Q: What is the target, and where is the site?

A: It is a YbjN domain-containing protein from Rhodobacterales, possibly just one domain of it. The site lies mostly on beta strands, with adjoining loops, and mixes charged side chains with hydrophobic ones. All structures and outcomes here come from computation, not from experimental measurement.

Q: The target sequence is: MFLKWSLLALLVSAPAFAQEMTPKAEYSPQMVALEAALDRQGTVDRGWRAHGEPVLYGALSAVTHIVHYRAYFEDCAAQTDCQRVDFLAKYDAASYTKDPDRLELFMAEHPGARVAYHVSEPVMIVQMSASLDPALSKKDIRQIVTSWSALLYDVNNDLYLPNITSN

The starting binder, a nanobody, is: QVQLVESGGGLVQAGGSLRLSCAASGIIFSSYDMAWYRQDPGKQRALVARISIFDDIKYDDSVKGRFTISRDNAKNTVHLQMNSLKPEDTAVYYCNAHNVFSGRDYWGQGTQVTVSS

How are variants described?

A: Residues are numbered sequentially along each chain, not by an antibody scheme. Every edit is in the binder, and each variant is made from and compared with the parent, the best design so far.

Q: What does Phe101His do in CDR3?

A: It is predicted to be very damaging. Phe101 rests against the target's Arg114, Ala116, Ile125 and Gln127, whereas the histidine variant has no reliable placement. A smaller, more polar ring probably covers this patch poorly.

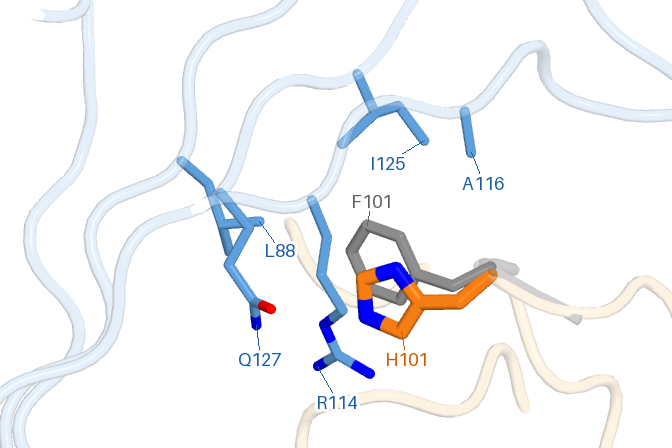
Phe101His overlaid on the parent's pose near target Arg114, Ala116, Ile125 and Gln127, with the old side chain gray, the new one orange and target residues blue. Dashes in these pictures mark polar contacts in a single prediction; the discussion ignores those that don't recur across predictions.

Q: And Phe101Ile?

A: This is computed to be unfavorable, and the binder's position becomes uncertain. Isoleucine is hydrophobic but branched, which suggests that the patch also needs the broad, flat face of a ring.

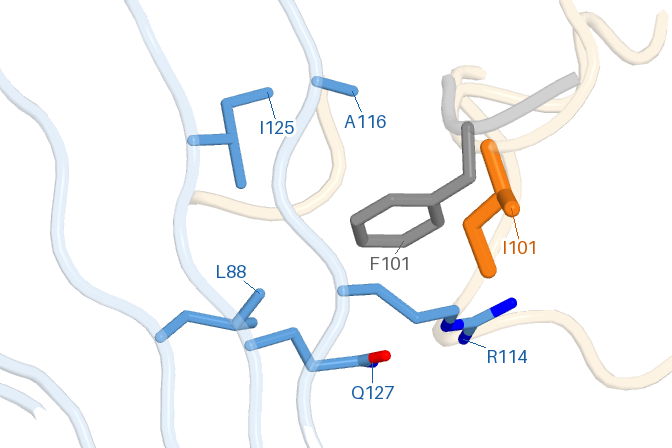
Phe101Ile laid onto the parent's pose beside target Arg114, Ala116, Ile125 and Gln127.

Q: What about Phe54Ile in CDR2?

A: The variant is less likely to bind, by the model. Phe54 nestles among the target's Arg70, Leu88, Ala89, Lys90 and Ile125, while its backbone hydrogen-bonds to Arg70 and Tyr72. No dependable pose emerges with isoleucine, which may be too small to span that surface.

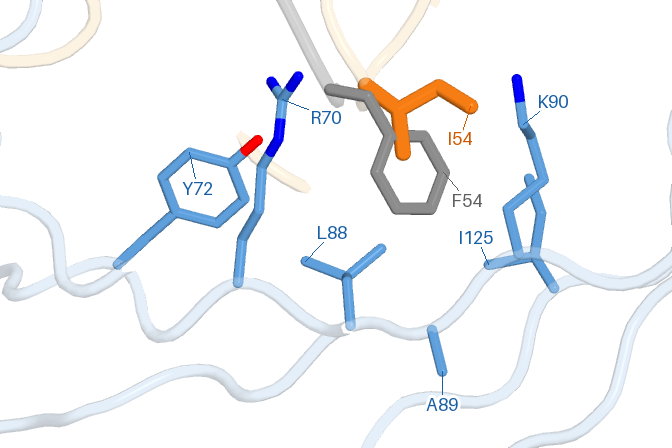
Phe54Ile among target Arg70, Tyr72, Leu88, Ala89, Lys90 and Ile125.

Q: How do Ser31Asn in CDR1 and Ile57Leu in CDR2 fare together?

A: The pair is predicted to boost binding, and this variant becomes the parent. Ser31 hydrogen-bonds to the target's Arg114; the longer amide of Asn31 keeps that bond and also reaches Gln127. Position 57 has no stable target contact either way. The added bond is a plausible cause, but neither edit is tested alone.

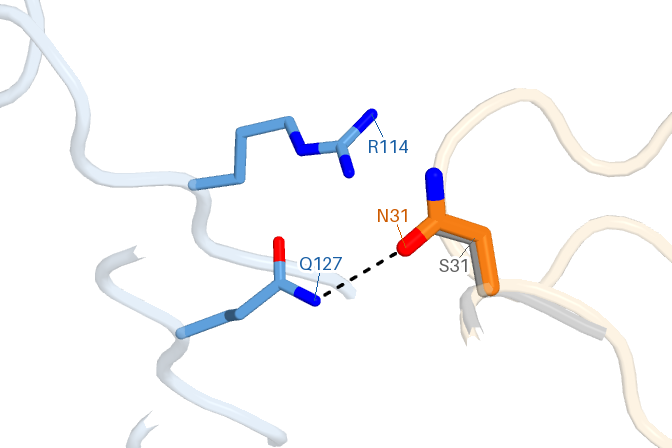
Ser31Asn with target Arg114 and Gln127.

Q: What follows from Ser30Glu in CDR1?

A: It is predicted to be harmful. Ser30 touches the target's Glu74 and hydrogen-bonds to Arg84 and Asp86. The variant adopts a different pose, with Glu30 against the target's His118 and hydrogen-bonded to Ser120. A longer, negative side chain probably fits badly beside the acidic Glu74 and Asp86.

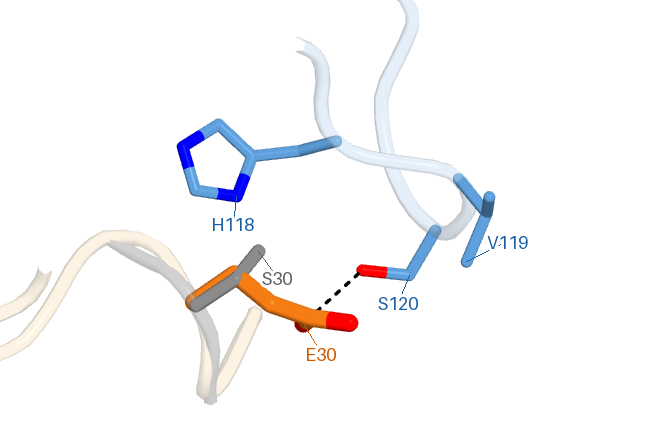
Ser30Glu near target His118, Val119 and Ser120, with the parent laid onto the new pose.

Q: What about Asp33Asn in CDR1 with Asp55Val in CDR2?

A: Together they are predicted to diminish binding sharply. In the parent, Asp33 hydrogen-bonds to the target's His118 and Asp55 forms a salt bridge with Arg49. The variant lacks both negative charges and cannot be placed with confidence, though each edit's share is unclear.

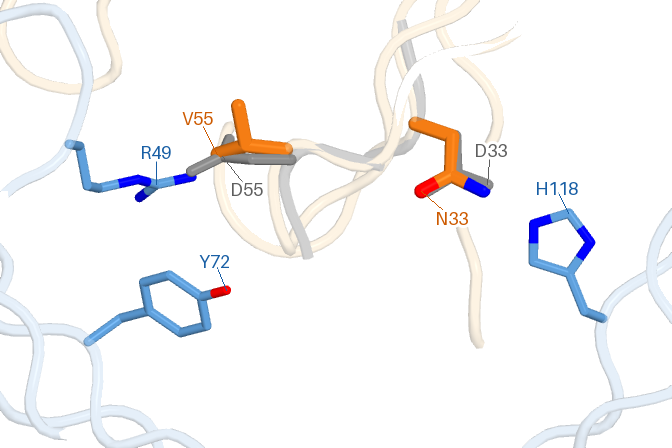
Asp33Asn and Asp55Val on the parent's pose, with target Arg49, Tyr72 and His118.

Q: What does Arg104Glu do in CDR3?

A: It is computed to be favorable and is carried forward. Neither side chain touches the target consistently, so the contacts do not explain the gain. The charge reversal might act at longer range or on the loop's shape.

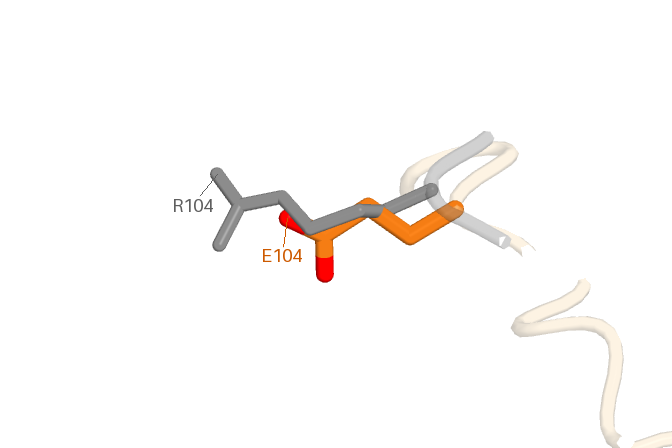
Arg104Glu, with no target residue close enough to draw.

Q: And Ser30Thr with Ile53Tyr in CDR2?

A: This variant is far less likely to bind, by the model. Ser30 leaves the target's Glu74 and Asp86 as it becomes Thr30, which meets Tyr72, Leu88 and Gln127. Ile53 touches the target's Leu88, and Tyr53 extends to His118 and Ile125 as well.

Binder Val100 gains contact with His118 and Val119, but Asp33 loses its His118 bond and Phe54 loses Ala89 and Ile125. The added bulk may displace better contacts, with either edit possibly responsible.

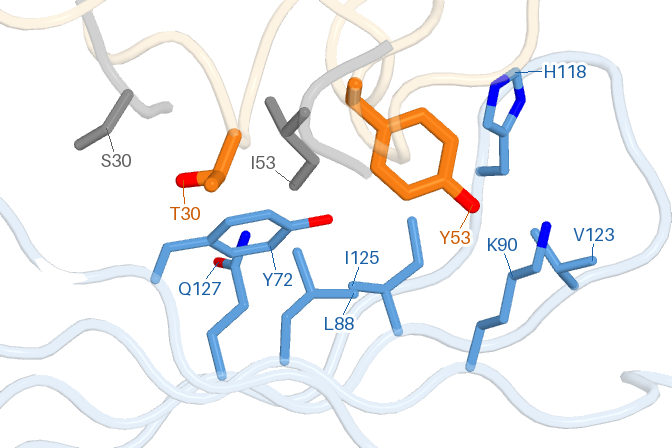
Ser30Thr and Ile53Tyr near target Tyr72, Leu88, His118, Ile125 and Gln127.

Q: How does Asp55Trp with Phe101Leu turn out?

A: The combination is computed to be strongly unfavorable and yields no trustworthy pose. Tryptophan cannot replace the salt bridge to the target's Arg49, and leucine offers no ring to the patch around Ala116. Either loss could matter.

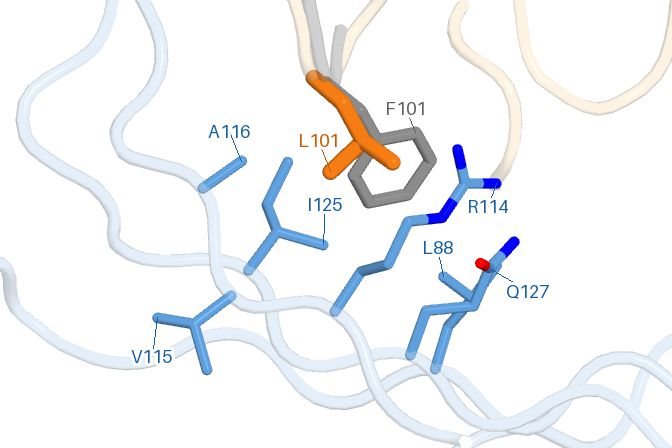
Phe101Leu on the parent's pose, facing target Arg114, Ala116, Ile125 and Gln127.

Q: What if Phe101Leu is paired with Ser30His?

A: That is predicted to be very harmful, and the docking is unresolved. Histidine may crowd the spot where Ser30 bonds to the target's Asp86, but its effect cannot be separated from losing the ring at 101.

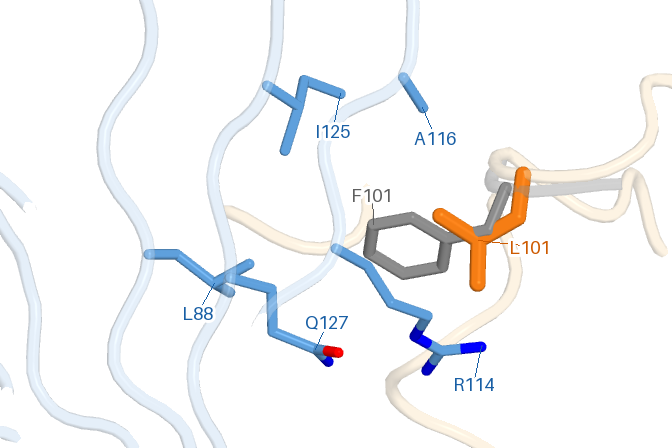
Phe101Leu overlaid on the parent's pose by target Leu88, Arg114, Ala116, Ile125 and Gln127.

Q: What about Phe54Leu with Phe101Asn?

A: These edits are predicted to diminish binding greatly. Both phenylalanines touch the target's Ile125 in the parent, and without them no convincing arrangement appears. Smaller replacements probably leave the hydrophobic surface poorly covered, although this variant does not isolate either.

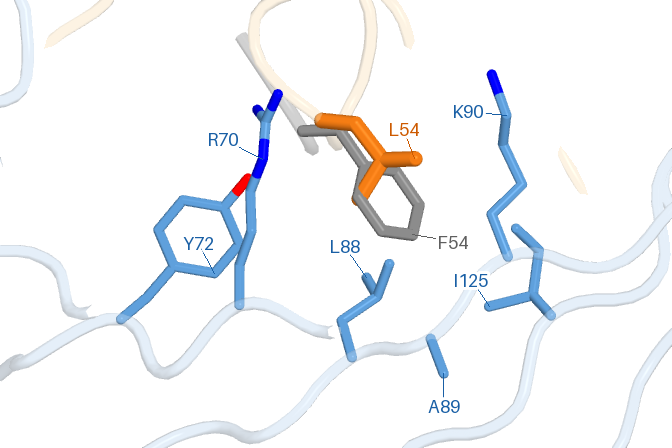
Phe54Leu among target Arg70, Tyr72, Leu88, Lys90 and Ile125.

Q: And Asp55Thr alone?

A: It is predicted to be highly damaging. Threonine can hydrogen-bond but has no charge to pair with the target's Arg49, and the pose becomes uncertain. This suggests that the aspartate's salt bridge is an anchor.

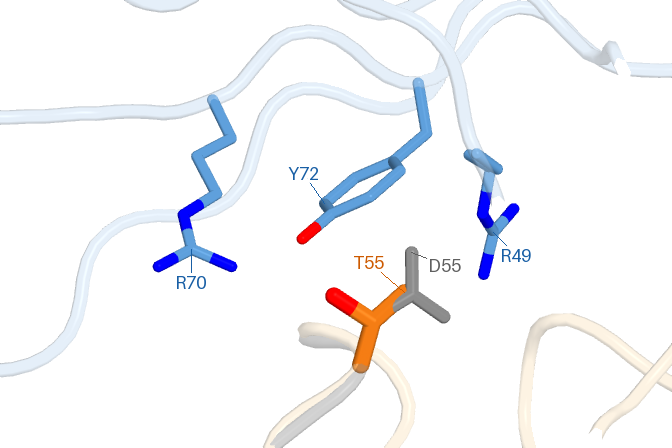
Asp55Thr laid onto the parent's pose near target Arg49, Arg70 and Tyr72.

Q: What does Phe101Tyr do?

A: It is computed to be unfavorable. Tyr101 still lies against the target's Arg114, Ala116 and Gln127, and adds a hydrogen bond to Gln127, but it loses Ile125. Binder Asn31 also loses its Arg114 bond, and Ser30 its Glu74 contact. Accommodating the hydroxyl appears to cost more than the new bond returns.

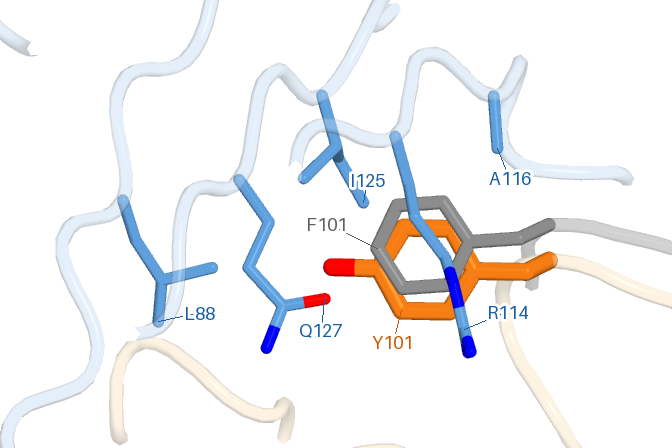
Phe101Tyr beside target Arg114, Ala116, Ile125 and Gln127.

Q: How about Arg50Gly with Asp55Glu, both in CDR2?

A: The pair is predicted to be severely harmful. Arg50 only grazes the target's Glu121, and Gly50 makes no lasting contact. Glu55 keeps the Arg49 salt bridge, yet binder Ser30, Asn31 and Phe54 lose their links to Glu74, Arg114 and Tyr72, respectively. The longer acid may shift the binder, or glycine may loosen the loop.

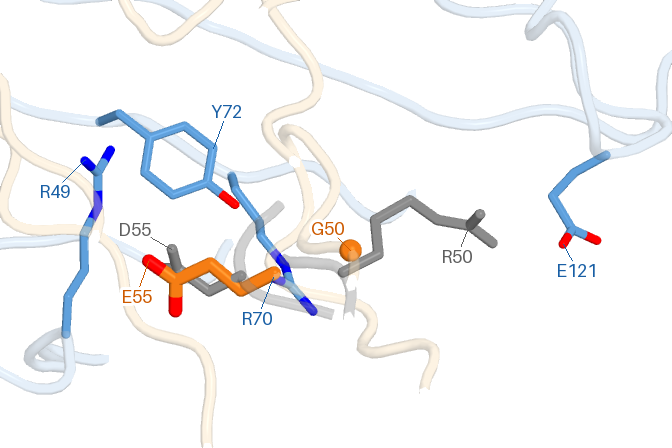
Arg50Gly and Asp55Glu with target Arg49, Arg70, Tyr72 and Glu121.

Q: What comes of Phe29Ser in CDR1?

A: It is predicted to be advantageous, so this variant becomes the parent. Phe29 makes no consistent target contact, whereas Ser29 hydrogen-bonds to the target's Arg49 and Glu74. A small hydroxyl can both accept and donate, which probably suits these opposite charges.

Nearby, binder Ser30 trades contact with Glu74 for a closer fit against Asp86 and a backbone bond to Gln127. The backbone bond to Tyr72 passes from Phe54 to Ile53, and Phe54 leaves Ala89.

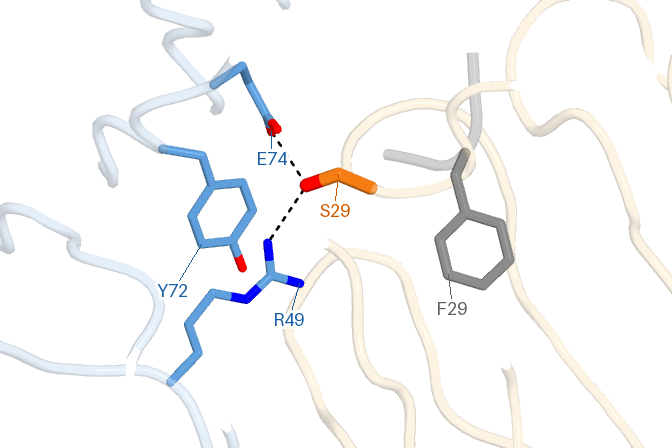
Phe29Ser near target Arg49, Tyr72 and Glu74, with the earlier binder laid onto the new pose.

Q: And Phe101Asn alone?

A: The model makes this variant much less likely to bind and gives it no reliable position. A short, polar amide probably cannot cover the surface from the target's Arg114 to Ile125 as phenylalanine does.

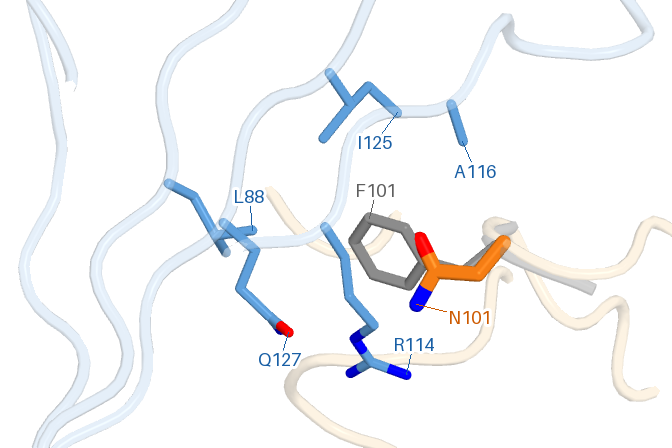
Phe101Asn on the parent's pose beside target Arg114, Ala116, Ile125 and Gln127.

Q: What does Val100Thr do in CDR3?

A: It is computed to be very unfavorable. Val100 sits against the target's Ile125, while Thr100 only brushes Ala116, His118 and Ile125. Binder Ser29 loses its bond to Arg49, and framework Asn73 one to Glu53. The two side chains are similar in shape, so putting a hydroxyl against a hydrophobic surface is the likely problem.

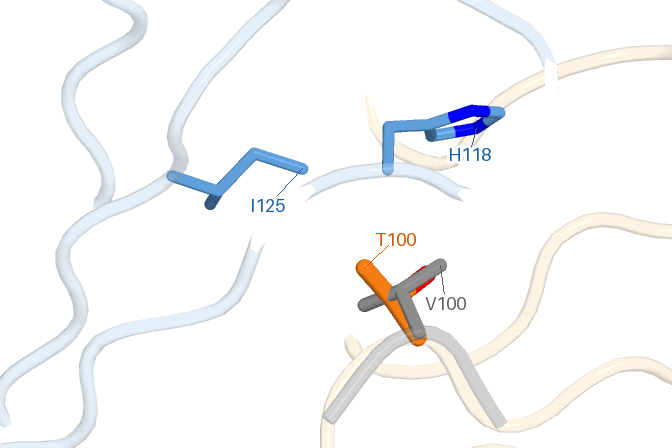
Val100Thr with target His118 and Ile125.

Q: Which design is best overall?

A: The one carrying Phe29Ser, Ser31Asn, Ile57Leu and Arg104Glu. It is predicted to bind far better than the starting nanobody, with a confidently modelled interface.

Its sequence is: QVQLVESGGGLVQAGGSLRLSCAASGIISSNYDMAWYRQDPGKQRALVARISIFDDLKYDDSVKGRFTISRDNAKNTVHLQMNSLKPEDTAVYYCNAHNVFSGEDYWGQGTQVTVSS

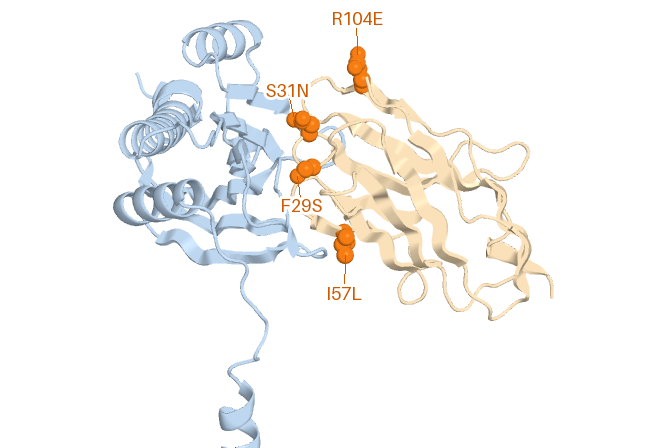
The whole final complex, with the target pale blue, the binder pale orange and side chains that differ from the start as orange spheres.

Q: What does this target want from a binder?

A: The predictions favor hydrophobic cover around the target's Leu88, Ala116 and Ile125, supplied by the binder's Phe54, Phe101, Ile53 and Val100. Around that, they favor short polar side chains: Ser29 toward Arg49 and Glu74, Ser30 toward Asp86, and Asn31 toward Arg114 and Gln127.

Asp55 pairs with the target's Arg49. Asp33 and Asp56 meet His118 and Lys90, though their individual worth is untested. Glutamate is preferred to arginine at binder position 104, despite making no steady contact.

The predictions argue against replacing either phenylalanine, even with tyrosine at 101, and against neutralizing Asp55, making position 100 polar or enlarging Ser30. They also discourage accepting a new contact at the cost of established ones.